User: The target is polyketide cyclase from Actinomycetes: MVIRCERHPAASVRFAERHATSGTSPQLLFIVRASAPGLDARLEDVTNFVTGRELARFLDGLDFRGWEGTRHWVNSDRDLRIGAVYEPGGHLRLTWTLRPWRHSVQGDWTATVSTWMEAGAAKDKLAARLHQFLTADGFPVDYHETYDAFS

The starting minibinder is: MTIEHKGDYLIIRLEESPERKNIVRLDEDGNLVSVQPTEDASVEFNPPIPRTVETKKEYKDGKLITEYIIKLP

Co-folded model of the target and the binder:
Amino acid sequence: MVIRCERHPAASVRFAERHATSGTSPQLLFIVRASAPGLDARLEDVTNFVTGRELARFLDGLDFRGWEGTRHWVNSDRDLRIGAVYEPGGHLRLTWTLRPWRHSVQGDWTATVSTWMEAGAAKDKLAARLHQFLTADGFPVDYHETYDAFS
Amino acid sequence: MTIEHKGDYLIIRLEESPERKNIVRLDEDGNLVSVQPTEDASVEFNPPIPRTVETKKEYKDGKLITEYIIKLP
Repeated sequence: MVIRCERHPAASVRFAERHATSGTSPQLLFIVRASAPGLDARLEDVTNFVTGRELARFLDGLDFRGWEGTRHWVNSDRDLRIGAVYEPGGHLRLTWTLRPWRHSVQGDWTATVSTWMEAGAAKDKLAARLHQFLTADGFPVDYHETYDAFS
Repeated sequence: MTIEHKGDYLIIRLEESPERKNIVRLDEDGNLVSVQPTEDASVEFNPPIPRTVETKKEYKDGKLITEYIIKLP
């Protein structure tokens, strides 16, 4: 799935290549690719699974009426981060930060790409699309559903 | 810029042209700390890329392409 910036359509974030690990506690993995003019950064084996953290629920919690400051989300491996800022005119700015955890010894890099979208229907559609991406094909990615009910 | 991990190597390709130039930040030793190709996108390196790292330069289609080839430990 692709998230395009409404203001600068050459800026985008792609979620793709989802798969699950085997075993009694399967972990959902996917790639994230952030692109802009002059930047194309790719993360492999990104996971949403961490105690009390869920990307789709984070987006659902962003109020279309606005908020003060920056709302933050980070995945379990801390290699994908999102900052959300509400902007006048009913828009929000998502700043996507990609940092490969397995490369932190040397040649470590951190890439950022910002995307704008309408804070209401467009944000709700994004949250729904990510939820579908994260739960499609009956993956047991919601085996923590009881736990997520507490967040 | 593209950032690609191939085996034991990190390969970083920078491109710029007269119409779009990178804003580059170096440390006091001349090592590459960050590149900002547009206002809405940037990349930082920690540690900074040493200025002695193997580099390749190519002019292609009106663009300067600089490739850094970094061996990972």

Model: All structures and outcomes here are computed predictions about the interface, not measurements.

User: Tag the binder mutant E44→V + L72→Q as better, worse or a tie. E44 makes a backbone hydrogen bond with target T110, and L72 grazes target Q106 and G107.

Model: Better, as predicted, and it becomes the template. V44 keeps the bond, while Q72 brushes target V105 and G107. Valine's preference for strands may help, but neither swap is tested alone.

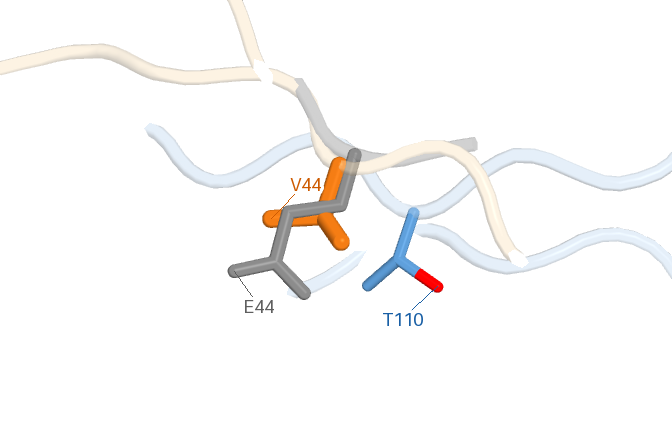
E44→V beside target T110, with the old side chain gray, the new orange and target residues blue. Each close-up shows one of several predicted models, with close polar atoms joined by dashes; the text counts only contacts that most of the models share.

User: Does P37→I + A41→S weaken binding? Binder P37 rests on target G38, and binder A41 on target L39.

Model: Yes, it is predicted to be far weaker. No reliable bound arrangement emerges, so contacts cannot say which swap is responsible.

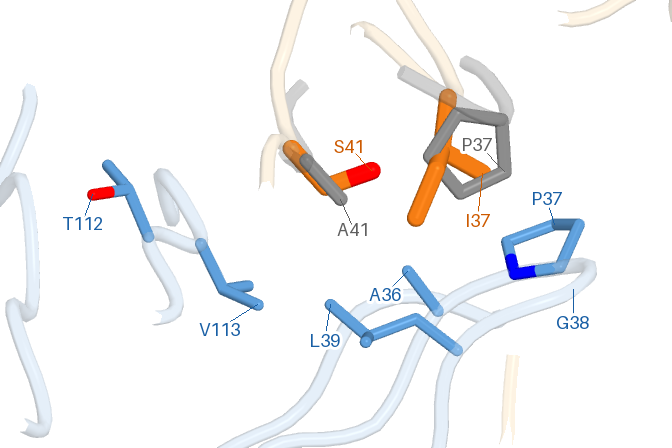
P37→I + A41→S near target G38, L39 and V113.

User: Is complex formation favoured by T2→R + E39→Y? Binder T2 skims target D40, and E39 skims target H8.

Model: Disfavoured, in the model. R2 still only skims D40, and Y39 lies against H8 with a hydrogen bond. Binder L10 and T38 lose contacts, perhaps offsetting that gain.

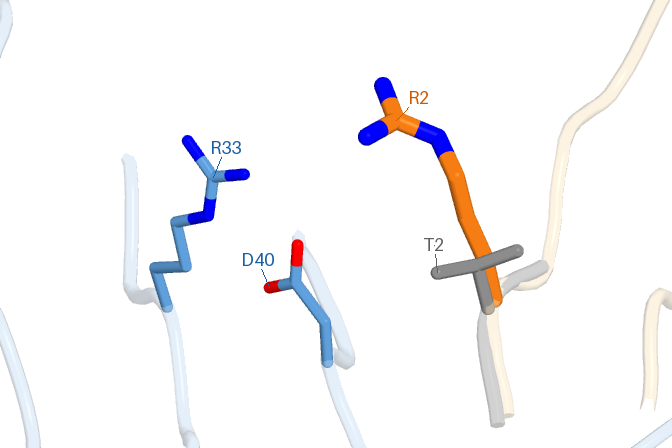
T2→R near target R33 and D40.

User: How would you tag R20→W + V43→I? Binder R20 touches target P37, and V43 touches target L39 and A111.

Model: Far worse, by prediction. Both keep their contacts, with W20 adding target G38 and I43 adding target W109. Extra bulk may fit poorly, or the arginine may be missed.

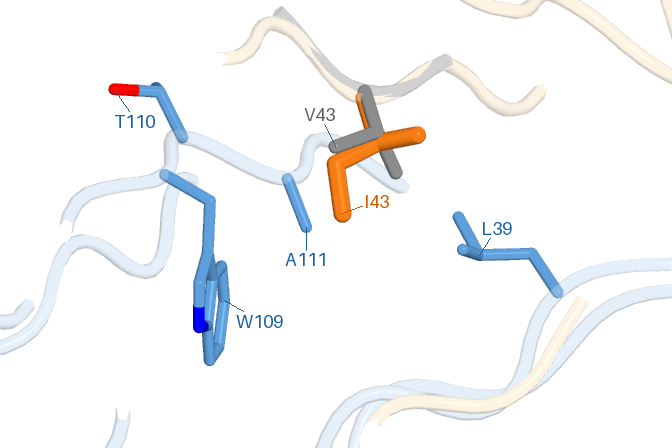
V43→I among target L39, W109 and A111.

User: Does N22→Y make a weaker binder? N22 has no steady contact with the target.

Model: Yes, much weaker in the model. Y22 meets target G38 and hydrogen-bonds to its backbone, but binder A41 loses target L39, and H5 and L10 change partners. The large ring may shift how the binder sits.

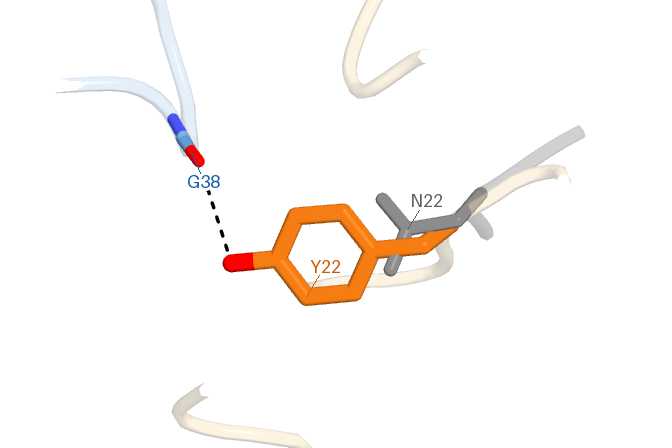
N22→Y beside target G38.

User: Does R20→M + E39→Y favour the complex? Binder R20 rests on target P37, and E39 grazes target H8.

Model: The prediction strongly disfavours it. The model cannot place this binder confidently, leaving no contacts to interpret.

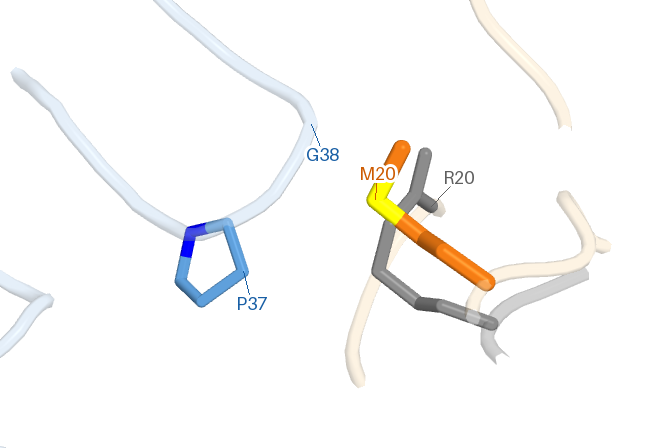
R20→M near target P37 and G38.

User: Better, worse or a tie for S42→N? Binder S42 pairs its backbone with target T112.

Model: A predicted tie, so the template keeps serine. N42 makes the same backbone hydrogen bond, which needs no particular side chain.

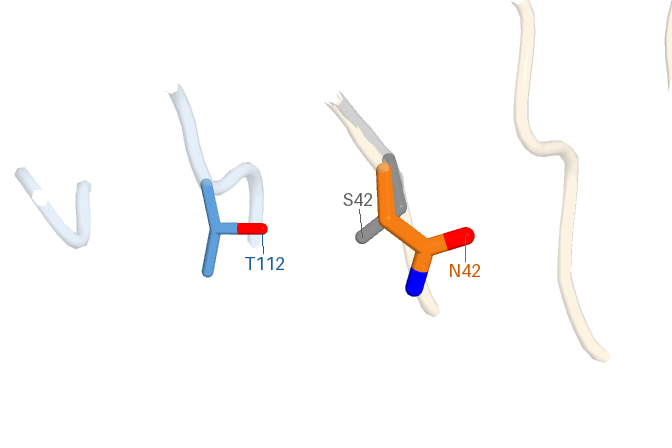
S42→N opposite target T112.

User: Does R20→M alone weaken binding, given that binder R20 touches target P37?

Model: Yes, the computed drop is large. M20 touches target P37 and G38, as tryptophan does. Both hydrophobic replacements fare badly, suggesting that arginine's charge or polar tip matters, though the contacts don't show why.

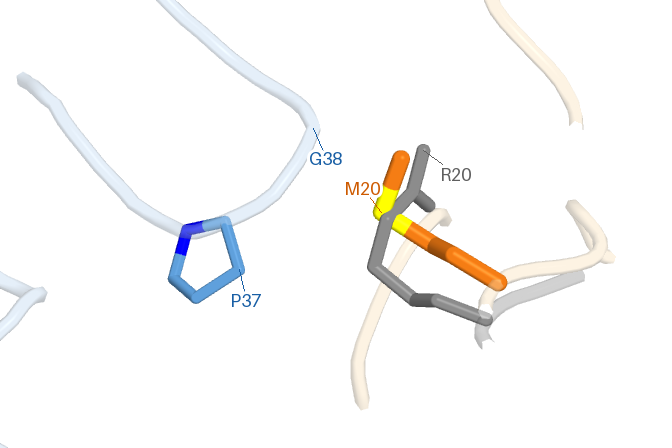
R20→M beside target P37 and G38.

User: Is the complex favoured by D40→N? Binder D40 has a backbone hydrogen bond with target S114.

Model: Favoured, by prediction, and this becomes the template. N40 keeps that bond, adds another to the S114 backbone, and nestles against target H8 and W116. Binder E39 also hydrogen-bonds to H8. The likely reason is that an amide can donate a hydrogen bond, unlike charged aspartate, and is easier to bury.

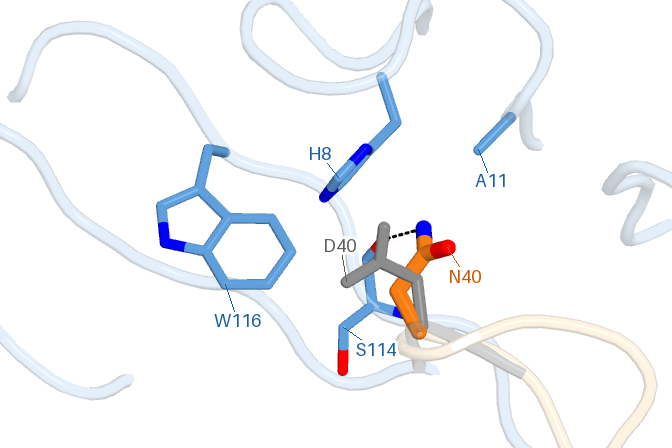
D40→N among target H8, S114 and W116.

User: Which tag fits P37→F + S42→N? Binder P37 contacts target G38, and S42 pairs with target T112.

Model: A tie in the model, so neither is kept. F37 covers target G38 and L39, and N42 preserves the pairing. The ring seems tolerated, without evident benefit.

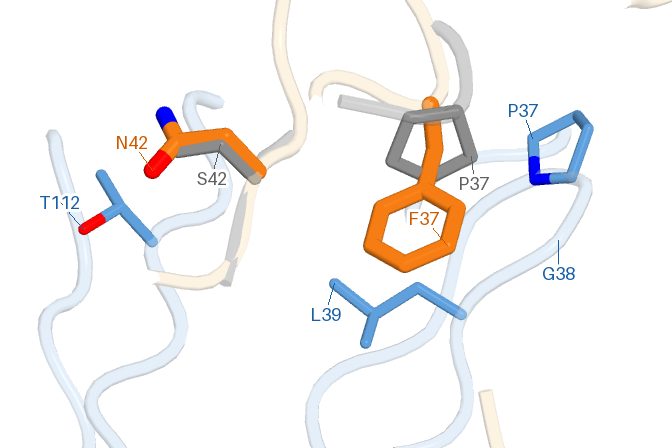
P37→F + S42→N near target G38, L39 and T112.

User: Is M1→P a weaker binder? M1 forms backbone hydrogen bonds with target G38 and D40 and touches target L39.

Model: Not weaker, just equivalent in the prediction, and M1 stays. P1 retains L39 and D40 but loses the G38 bond. A new backbone bond from binder I3 to target D40 may compensate.

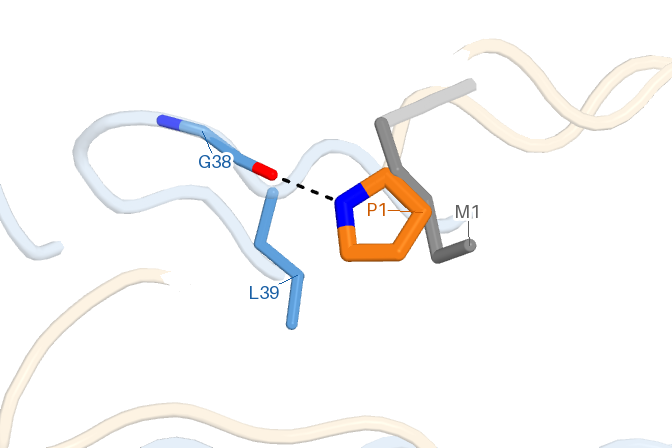
M1→P beside target G38 and L39.

User: Does P37→F + V53→A favour complex formation? Binder P37 lies on target G38, while V53 has no lasting target contact.

Model: The computed result is about the same, so the template stands. F37 again reaches target L39, and A53 stays clear of the target, which probably explains its lack of effect.

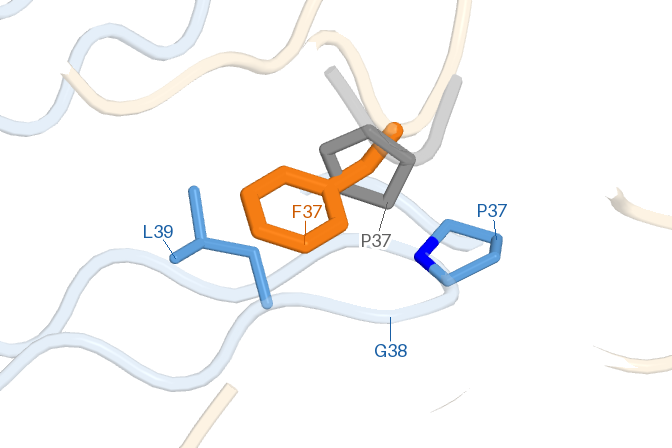
P37→F near target P37, G38 and L39.

User: What is the tag for N22→Y + P37→F? Binder N22 makes no steady contact, and binder P37 touches target G38.

Model: Worse, as modelled. Both rings meet G38, and F37 also reaches target L39, which binder M1 loses. Tyrosine is the likelier cause, since it also hurts alone.

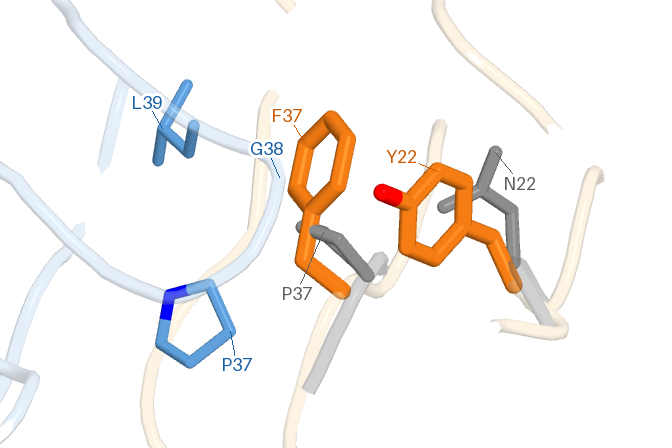
N22→Y + P37→F around target G38 and L39.

User: Does V44→I weaken binding? Binder V44 pairs its backbone with target T110.

Model: No, predicted binding is equivalent, and valine stays. I44 holds the same bond, and both branched side chains presumably suit the strand.

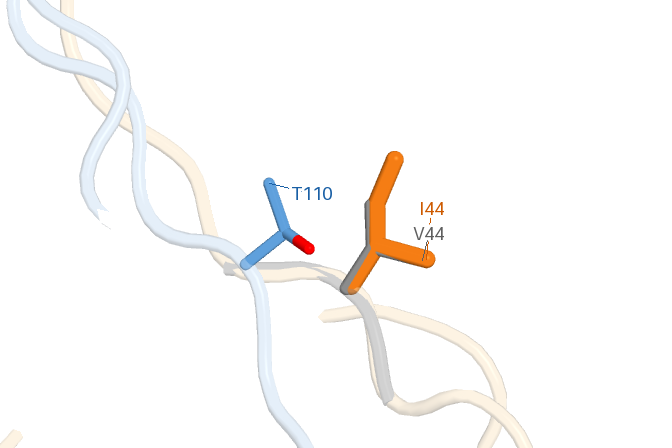
V44→I opposite target T110.

User: Is the complex favoured by A41→E? In the template, binder A41 sits against target V113.

Model: Strongly disfavoured, by prediction. E41 contacts target A36, L39 and V113 and hydrogen-bonds to the backbone of target S114, while binder E39 and N40 lose target H8. A larger, charged group probably suits this hydrophobic spot poorly. The earlier serine mutant also suggests polarity is unwelcome, though it carries a second swap.

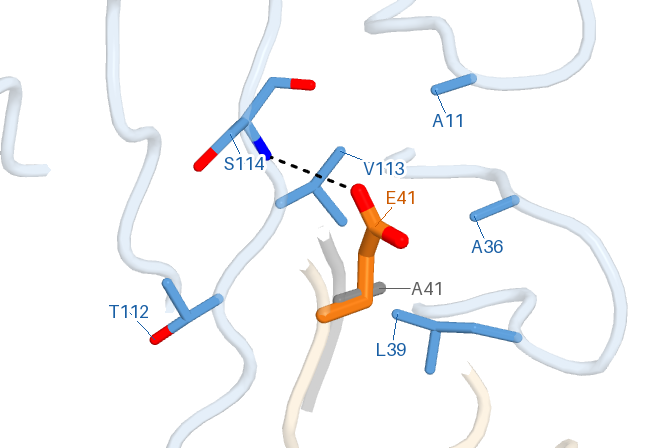
A41→E among target A36, L39, V113 and S114.

User: How do you tag I3→F + P37→F? Binder I3 touches target W109, and binder P37 touches target G38.

Model: Better in the prediction, and both enter the template. F3 contacts target A41 as well as W109, and F37 spans target G38 and L39. Earlier P37→F mutants show no gain, which points toward F3 filling out the hydrophobic patch, but I3→F is never tested alone.

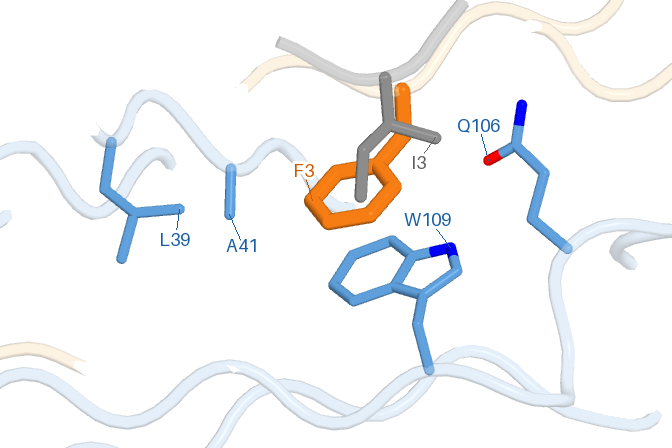
I3→F near target L39, A41 and W109.

User: Does S42→K + Q72→K make a weaker binder? S42 pairs with target T112, and Q72 brushes target V105.

Model: Yes, weaker as computed. K42 keeps the pairing and leans on T112, while K72 still only brushes V105. Binder F3 loses target A41, and V43 loses target L39, so looser hydrophobic packing may be the cost.

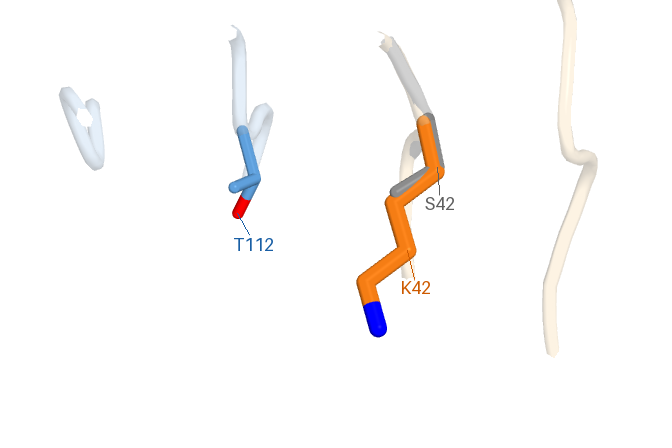
S42→K beside target T112.

User: Does E4→Y + F45→I favour the complex? Binder E4 has no steady target contact, and F45 lies against target W109.

Model: The model strongly disfavours it. Y4 stays off the target, while I45 loses W109 and merely grazes target D108. Binder F3 also loses target A41. Losing the aromatic pairing is the likely cause, though Y4 could contribute.

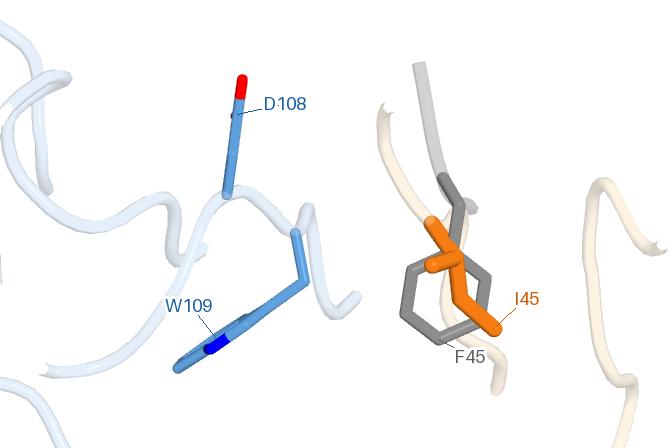
F45→I near target D108 and W109.

User: Which design is best overall?

Model: The one carrying I3→F + P37→F + D40→N + E44→V + L72→Q, which is predicted to be far better than the start, with a confidently modelled interface: MTFEHKGDYLIIRLEESPERKNIVRLDEDGNLVSVQFTENASVVFNPPIPRTVETKKEYKDGKLITEYIIKQP

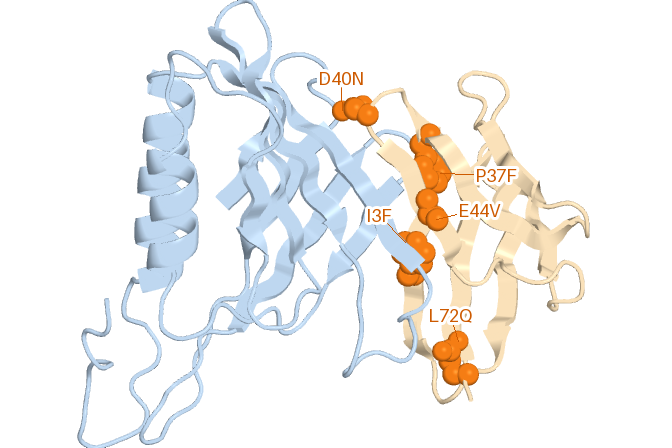
The final complex, with the target pale blue, the binder pale orange and changed side chains as orange spheres.

User: What does this target want from a binder?

Model: The predictions favour a strand whose backbone pairs with target S114, T112 and T110 through binder positions 40, 42 and 44, with position 1 bonding to target G38 and D40. Position 40 does better with a neutral amide beside target H8 and W116. Position 42 accepts serine or asparagine, and 44 valine or isoleucine.

Hydrophobic side chains complete the interface: binder F3 and F45 on target W109, V43 on target L39 and A111, and proline or phenylalanine at 37 over target G38.

The models also favour keeping arginine at binder position 20 and a small alanine at 41. They argue against tyrosine at 22, glutamate at 41 and, less certainly, losing the ring at 45. Extra contacts alone are a poor guide, since several mutants gain them and still fare worse.